# Designing a helical minibinder against a dinitrogenase iron-molybdenum cofactor protein

A surface that mixes small nonpolar residues with long, charged ones poses a chemical problem: a binder must fit closely enough to exclude water without stranding polar groups. Such a site occurs on the target, a dinitrogenase iron-molybdenum cofactor protein from Actinomycetaceae, whose sequence here may represent a single domain. The site is mostly helical, with glycine, alanine, valine and methionine lying among arginine, lysine and histidine.

Target sequence: MKLAIPVTPDGAVDHRWGRAHNVAVVDIADDDTVSSWDVHEVSWDELHDSGTHGAHHARIVRWLRENAVEAVIVNHCGQGMVNTMQKMGLLIVWDADGDAAVCVDAAVPRIREALQGDVAAG

Starting binder sequence: SYMSERELREIMEEVRKLQTLALIMVVLKDVALDLAETKEQVREILRREKEGLKKDLGMDGEEVDRAFEEAEKELIAAVEKANQ

Modelled complex:
């Protein structure tokens, strides 16, 4: 399964989702180990103000779809983007802070339970 | 009708692209409804957003044109109803 988490250059959680400069796509193997950690320089901080508001949200939607993201790990997120990600069926893990790798490891069991046990349990 | 493995993969990829476009249109309609008070404003906002998709994301073509035509009709109806 693939997760997205915004990161700072020193590997901490970036508290901004829609204005993040870097977002890691993290692939979690079936045994819950991290099989890849791929940092994308998305430059959403620079792009947020360069075009229309809708195009920026569309940019984020397409990026999430192209990377097959199933869950995002964030500190906080603007309501418009929350609404959008919920309509995409993405799981949102809130209040992530500090070391991003630690946050991913802590979130994996919760995400697995929500996605697998999940659709029927609601 | 019968389809090859390659044709099936191509259809599935097209379905994924259409699903992504549908999600994007949900977002753009929300933006337009927040800003538009008249049908003329709906048309102008959607025109700008369509241009933005092409410029920033390279998204255009018949499917995009139809999606924006449908969004325009839906939003004009919503704005006229809210104003009456």
């Amino acid at each position: 399964m693939k997760l997205a988490i915004p990161v700072t250059p020193d590997g901490a959680v970036d508290h901004r989702w829609g204005r993040a400069h870097n977002v890691a796509v993290v692939d979690i193997a079936d045994d819950d180990t991290v099989s890849s950690w791929d940092v994308h320089e998305v430059s959403w901080d620079e792009l947020h103000d360069s075009g229309t508001h809708g195009a920026h949200h569309a940019r984020i939607v397409r990026w999430l779809r192209e990377n097959a993201v199933e869950a995002v790990i964030v500190n906080h997120c603007g309501q418009g983007m929350v609404n959008t990600m919920q309509k995409m069926g993405l799981l949102i893990v809130w209040d992530a802070d500090g070391d991003a790798a630690v946050c991913v490891d802590a979130a994996v069991p919760r995400i697995r339970e929500a996605l697998q046990g999940d659709v029927a349990a609601g | 009708s019968y389809m090859s493995e390659r044709e099936l993969r191509e259809i599935m990829e097209e379905v994924r692209k259409l699903q992504t476009l549908a999600l994007i249109m949900v977002v753009l309609k929300d933006v337009a409804l927040d800003l538009a008070e008249t049908k003329e404003q709906v048309r102008e906002i959607l025109r700008r957003e369509k241009e933005g998709l092409k410029k920033d994301l390279g998204m255009d073509g018949e499917e995009v044109d139809r999606a924006f035509e449908e969004a325009e009709k839906e939003l004009i109806a919503a704005v006229e109803k809210a104003n009456q």

All structures and binding effects described here are predicted by computation, not measured in a laboratory. The 84-residue binder meets the target with its helices 1 and 2. Each candidate carries substitutions in the binder and is compared with the incumbent, the best design up to that point.

1. Leu53Trp enlarges a helix 2 residue that only grazes target Ala58. The substitution is predicted to be strongly deleterious, and the starting design remains the incumbent. No reliable binding arrangement emerges, so there are no new contacts to inspect. The leucine may occupy a space too confined for an indole ring.

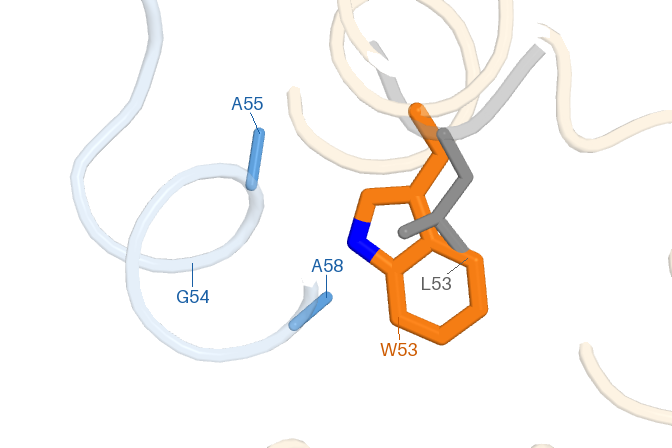
Leu53Trp beside target Gly54, Ala55 and Ala58, with the old side chain in gray, the new one in orange and target residues in blue. Only one of the repeated predictions is pictured each time, with dashes for its possible hydrogen bonds; some don't hold up in repeat predictions, and the text doesn't count them.

2. This candidate combines Gln19Lys, Leu23Asp and Arg48Met. In helix 1, Gln19 hydrogen-bonds to target Arg65, and Leu23 lies against target Arg65 and Met88; in helix 2, Arg48 brushes target Thr52. Together the substitutions are predicted to be severely deleterious, and they are discarded. The binder cannot be placed with confidence. A lysine beside arginine could be repelled, and an aspartate beside methionine could be costly to bury, but these effects cannot be separated.

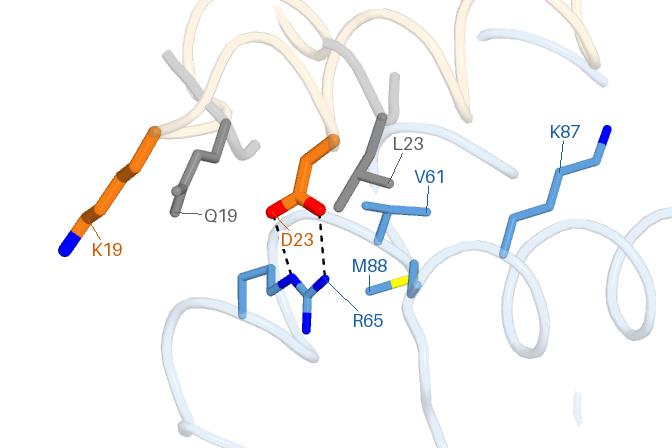
Leu23Asp and Gln19Lys with target Val61, Arg65, Lys87 and Met88.

3. Ile24Phe, Gly52Tyr and Asp56Gln are made together. Ile24 of helix 1 rests against target Ala58 and Val61, while in helix 2 Gly52 skims target Ala55 and Asp56 forms a salt bridge with target Arg59. The prediction is strongly deleterious, so the incumbent stands. No dependable complex is obtained. The aromatic rings may crowd the target helix, although the removal of a charge could also contribute.

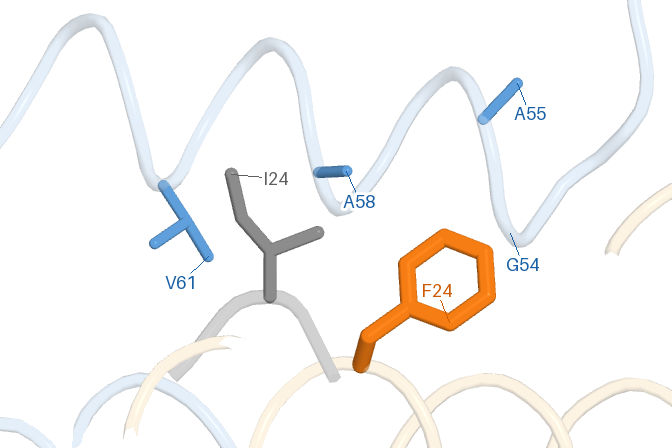
Ile24Phe with target Gly54, Ala55, Ala58 and Val61.

4. Val26Pro replaces a helix 1 residue that leans against target Lys87. It is predicted to be beneficial, and the candidate becomes the incumbent. The proline itself hardly reaches Lys87, but other binder residues change partners. Leu23 now meets target Lys87, and Thr20 trades target Arg62 for Ala58 and Val61. Gln19 loses its hydrogen bond to target Arg65, and Ile24 loses target Val61. Proline lacks the amide hydrogen needed for regular helical bonding, so it may bend helix 1 slightly into a better fit.

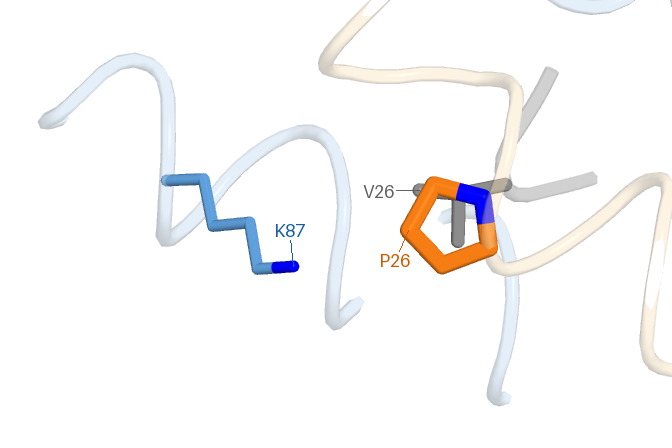
Val26Pro beside target Lys87, with the old binder laid onto the new pose.

5. Leu53Asp puts a carboxylate in helix 2, where the incumbent's leucine now sits against target Ala55. This substitution is predicted to be highly deleterious and is not kept. The model yields no trustworthy pose. Taken with the tryptophan result, this suggests that position 53 needs a nonpolar side chain of moderate size, perhaps to support the binder's own fold as well as the interface.

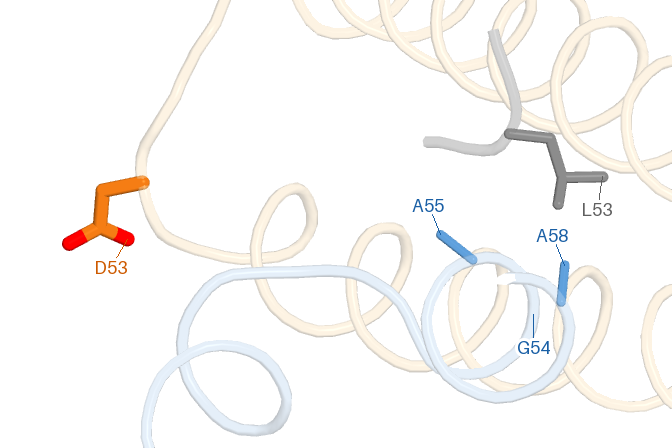
Leu53Asp with target Gly54, Ala55 and Ala58, the variant laid onto the earlier design's pose.

6. Thr20Ile exchanges a hydroxyl for hydrocarbon in helix 1. The threonine touches target Ala58 and Val61 and hydrogen-bonds to target Arg65. The exchange is predicted to be neutral, leaving the incumbent in place. Isoleucine keeps the nonpolar contacts and extends to target Arg62, while binder Gln19 takes over the hydrogen bond to Arg65. The gains and losses apparently balance.

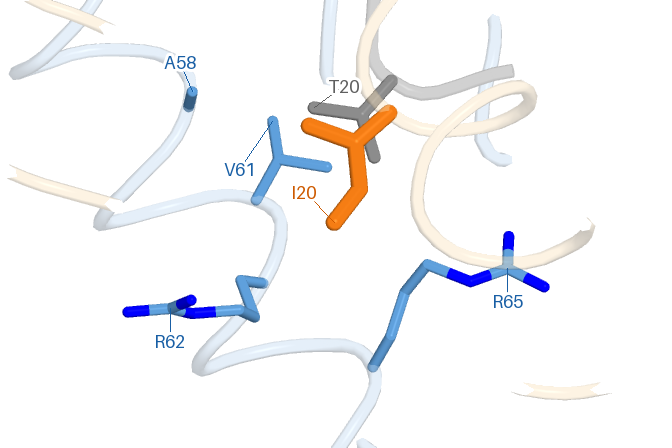
Thr20Ile with target Ala58, Val61, Arg62 and Arg65.

7. Leu57Met alters a helix 2 residue that nestles among target Ala55, Ala58, Arg59 and Arg62, with a backbone hydrogen bond to Arg62. The change is predicted to be beneficial and is carried forward with Pro26. Methionine retains the same partners and the hydrogen bond, while binder Leu28 loses target Gly54 and binder Asp56 loses target Ala55. These contacts do not explain the gain. Possibly the flexible, unbranched chain conforms better to the alanines and the hydrocarbon stems of the arginines.

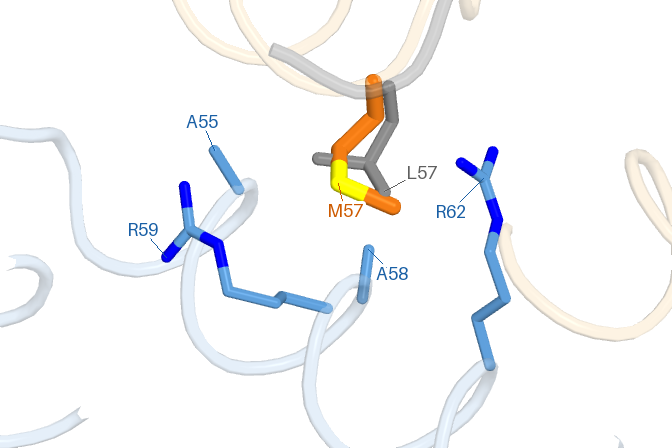
Leu57Met with target Ala55, Ala58, Arg59 and Arg62.

8. Gln19Leu, Val27Ile and Glu49Lys come as a set. Gln19 is now only marginally in contact with target Arg65, and Val27 of helix 1 lies against target His57 and Gly80. Glu49 of helix 2 contacts target Thr52 and His53 and hydrogen-bonds to the backbone of target His53 and Gly54. A strongly deleterious effect is predicted, and the set is dropped. No convincing pose is found. Glu49Lys is a plausible cause, though not an isolated one: exposed backbone NH groups at the start of a helix suit a carboxylate, and lysine cannot accept their hydrogen bonds.

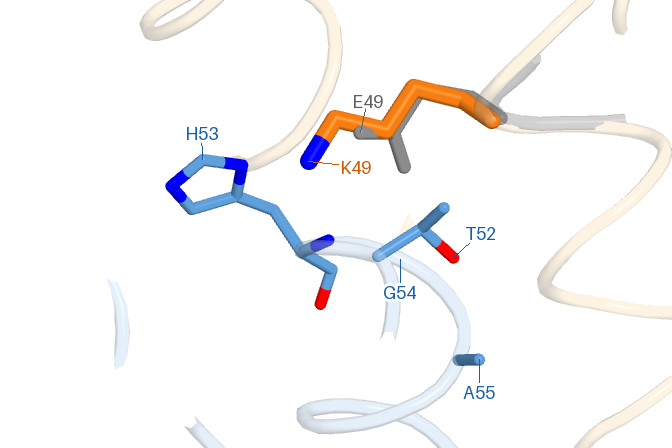
Glu49Lys with target Thr52, His53, Gly54 and Ala55, the variant laid onto the earlier design's pose.

9. Gln19Glu adds a negative charge where the glutamine grazes target Arg65. The predicted effect is neutral, and the incumbent is retained. Glutamate makes equally slight contact with the arginine. Placing opposite charges near each other does not guarantee that they pair.

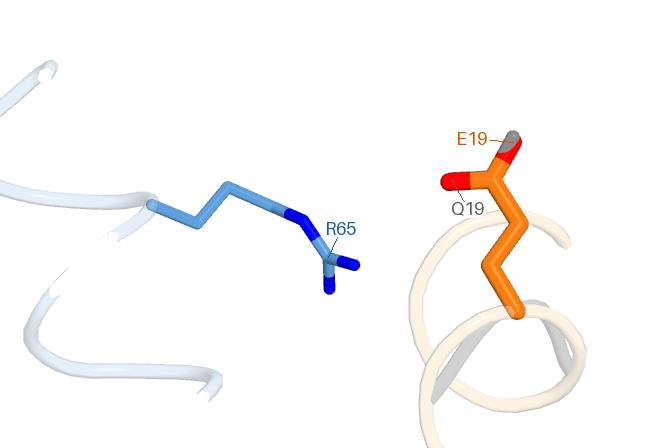
Gln19Glu beside target Arg65.

10. Gln19Asp presents the same charge on a shorter side chain, again replacing the glancing contact with target Arg65. It too is predicted to be neutral, so Gln19 stays. This time the side chain does lie against Arg65 and forms a salt bridge. The attraction may only just repay the cost of stripping water from the charges and restricting their motion.

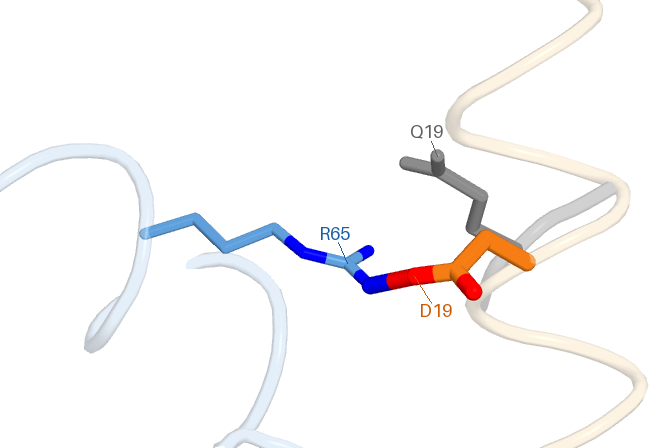
Gln19Asp beside target Arg65.

11. Gln19Glu is now combined with two reversions, Pro26Val and Met57Leu. Gln19 and Pro26 lightly touch target Arg65 and Lys87, respectively, and Met57 lies among target Ala55, Ala58, Arg59 and Arg62. The combination is predicted to be strongly deleterious and is rejected. Glu19 forms a salt bridge with Arg65 and Val26 regains Lys87, but Leu57 misses Ala55. Helix 1 returns toward its original contacts, with Thr20 exchanging target Ala58 for Arg62 and Leu23 leaving target Lys87. Since Gln19Glu alone was neutral, undoing both earlier gains is the likely explanation.

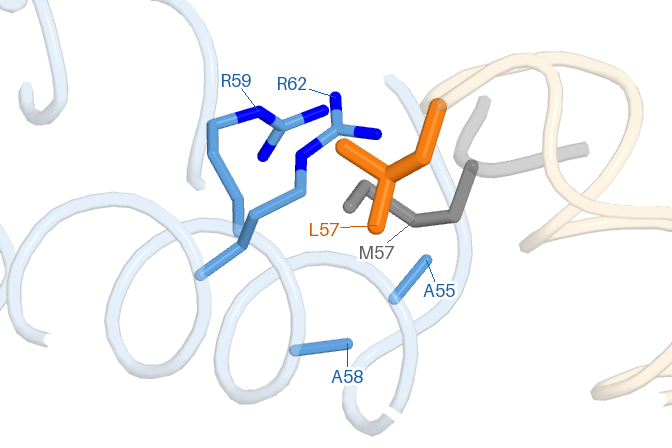
Met57Leu with target Ala55, Ala58, Arg59 and Arg62.

12. Lys17Asn, Thr20Ile and Val31His all fall in helix 1. Lys17 has no steady target contact, Thr20 touches target Ala58 and Val61 and hydrogen-bonds to target Arg65, and Val31 meets target His53. This candidate is predicted to be beneficial, and all three substitutions join Pro26 and Met57 in the new incumbent. Asn17 hydrogen-bonds to target Arg62, Ile20 covers target Ala58, Val61 and Arg62, and His31 keeps the contact with His53. Binder Gln19 recovers its bond to Arg65, and binder Leu28 replaces Ile24 against target Gly54, although binder Glu49 loses target Thr52. Exchanging a positive charge for a hydrogen-bond acceptor near Arg62 could help. No single substitution can be credited, however, and Thr20Ile alone was neutral in an earlier incumbent.

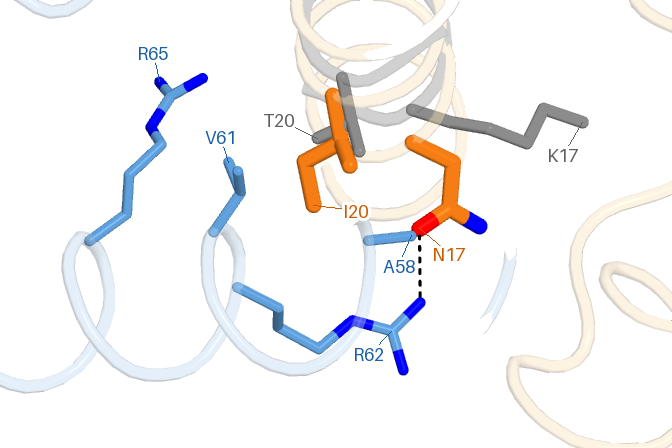
Thr20Ile and Lys17Asn with target Ala58, Val61, Arg62 and Arg65.

13. Ile20Gln, Val27Thr and His31Asn change the face of helix 1. Ile20 contacts target Ala58, Val61 and Arg62, Val27 contacts target His57 and Gly80, and His31 contacts target His53. The three together are predicted to be severely deleterious, and none is adopted. The binder's position becomes uncertain. Replacing hydrocarbon and a ring with amides and a hydroxyl probably weakens the packing along this face, though the share of each is unknown.

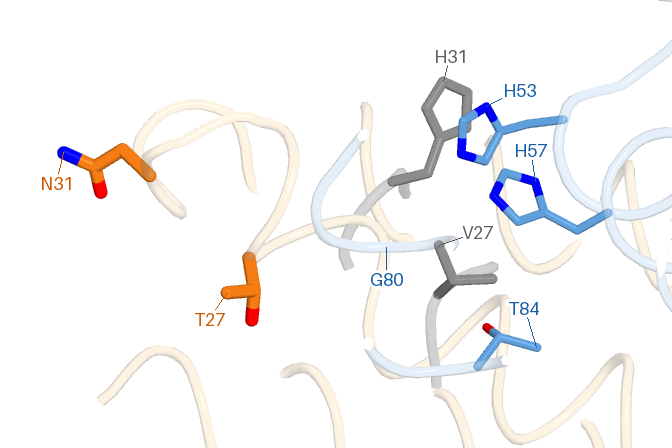
Val27Thr and His31Asn with target His53, His57, Gly80 and Thr84, the variant laid onto the earlier design's pose.

14. The next candidate carries Ile24Leu, Glu49Asp and Met59Phe. Ile24 rests against target His57, Ala58 and Val61, and Glu49 contacts target His53 and bonds to the backbone of target His53 and Gly54. Met59, in a binder loop, skims target Ala58 and Arg62. The outcome is predicted to be strongly deleterious, so the incumbent holds. Leu24 misses Val61, Asp49 loses the backbone bonds and only brushes target Thr52, and Phe59 settles against Ala58. Binder Leu28 and Leu53 also lose target Gly54 and Ala55, respectively. The losses suggest that branching and reach matter even when chemical character is conserved, although the phenylalanine may share the blame.

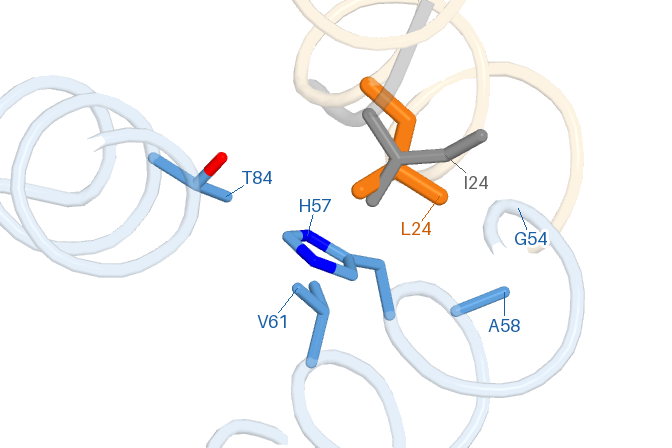
Ile24Leu with target Gly54, His57, Ala58, Val61 and Thr84.

15. Gln19Asp is paired with His31Ser and Gly52Asn. In this incumbent Gln19 lies against target Arg65 and hydrogen-bonds to it, His31 meets target His53, and Gly52 grazes target Thr52 and Ala55. These substitutions are predicted to be highly deleterious and are set aside. The binder shifts, leaving Asp19 just within reach of target Gly80, and Ser31 and Asn52 without steady partners. Binder Asn17, Ile20 and Val27 lose target Arg62, Val61 and His57, respectively. Because Asp19 was tolerated earlier, the lost ring or the added bulk at position 52 may be responsible, but the background has also changed.

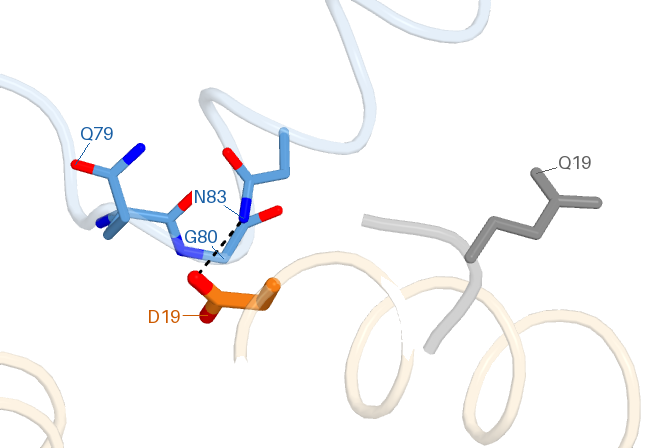
Gln19Asp with target Gln79, Gly80 and Asn83, the old binder laid onto the new pose.

16. Leu23Pro introduces a second proline into helix 1, where the leucine lies against target Lys87 and Met88. It is predicted to be deleterious, and Leu23 is kept. Proline retains both partners and adds target Val61 and Thr84. However, binder Asn17 loses its hydrogen bond to target Arg62, binder Gln19 trades its side-chain bond to target Arg65 for a backbone one, and binder Leu53 leaves target Ala55. A proline just one turn from Pro26 may distort the helix enough to outweigh the local gains.

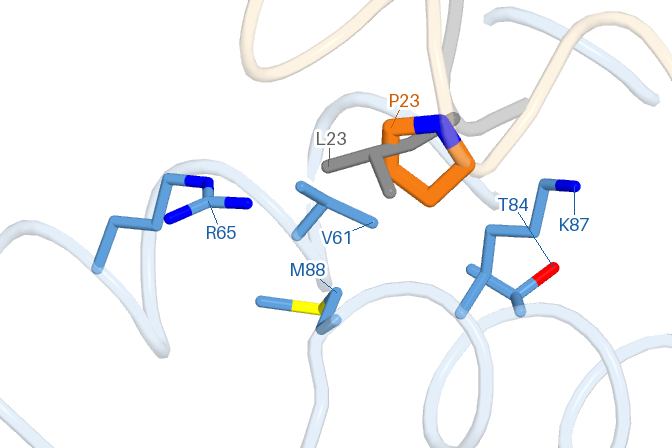
Leu23Pro with target Val61, Arg65, Thr84, Lys87 and Met88.

17. Asp56Ser shortens and neutralizes the helix 2 residue that forms a salt bridge with target Arg59. The prediction is neutral, and the incumbent keeps its aspartate. Serine makes only faint contact with target Ala55 and Arg59. The salt bridge therefore seems to contribute little, perhaps because water competes for both charges.

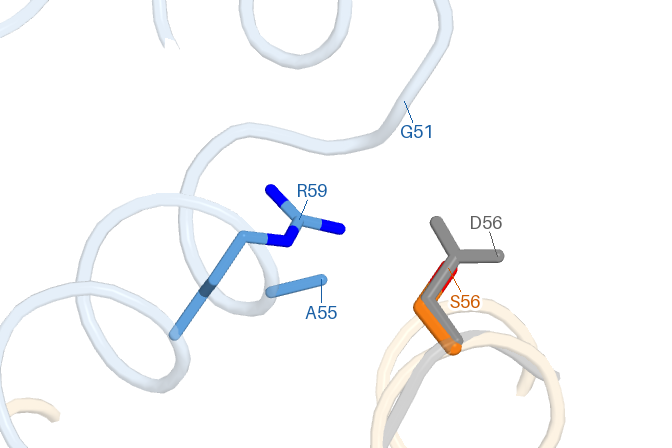
Asp56Ser with target Gly51, Ala55 and Arg59.

18. Asn17Lys, Glu49Met and Asp56Tyr are introduced together. Asn17 hydrogen-bonds to target Arg62, Glu49 bonds to the backbone of target His53 and Gly54, and Asp56 pairs with target Arg59. The candidate is predicted to be strongly deleterious, and the incumbent is unchanged. No reliable complex results. Earlier incumbents held Lys17, and serine could replace Asp56, so suspicion falls on the loss of the Glu49 carboxylate or on the bulk of tyrosine.

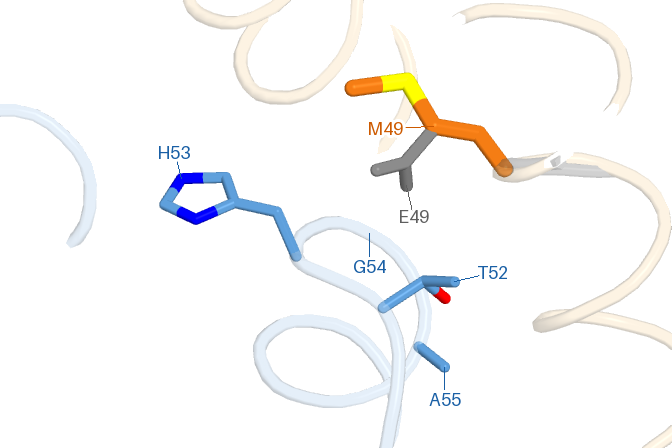
Glu49Met with target Thr52, His53, Gly54 and Ala55, the variant laid onto the earlier design's pose.

The best design overall is candidate 12, which differs from the start by Lys17Asn, Thr20Ile, Val26Pro, Val31His and Leu57Met. It is predicted to bind far better than the starting design, and its interface is modelled with confidence.

Final binder sequence: SYMSERELREIMEEVRNLQILALIMPVLKDHALDLAETKEQVREILRREKEGLKKDMGMDGEEVDRAFEEAEKELIAAVEKANQ

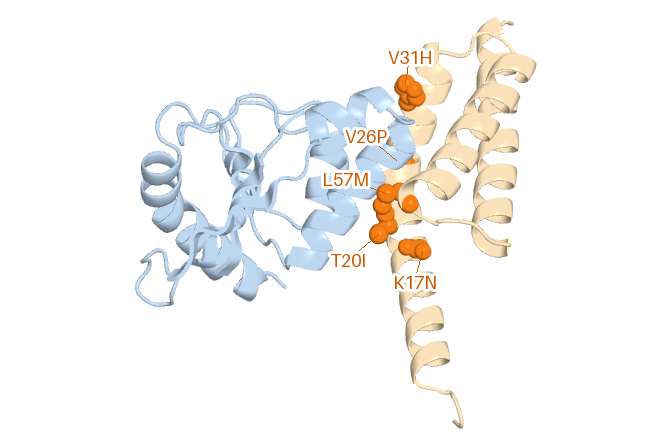
The final complex, with the target in pale blue, the binder in pale orange and the side chains that differ from the start as orange spheres.

For this target, the predictions favor a closely fitted, largely nonpolar face. On binder helix 1, Ile20 and Ile24 cover target Ala58 and Val61, Leu23 meets target Lys87 and Met88, Val27 meets target His57 and Gly80, and Leu28 lies over target Gly54. Proline is favored at position 26, apparently for its effect on helix shape. Binder helix 2 is best served by leucine at 53, against target Ala55, and methionine at 57, beside target Arg59 and Arg62.

Among polar residues, the predictions favor binder Glu49, which reaches the backbone of target His53 and Gly54. Every candidate that replaced it fared much worse, although each carried other substitutions. Binder Asn17 near target Arg62 and His31 against target His53 are likewise supported only in combination. Salt bridges from binder positions 19 and 56 to target Arg65 and Arg59 appear optional.

The predictions disfavor tryptophan or aspartate at binder position 53 and a second proline at 23. Less certainly, they argue against making the helix 1 face more polar and against adding bulk at binder positions 24 and 52, where the binder lies close to the target's alanines.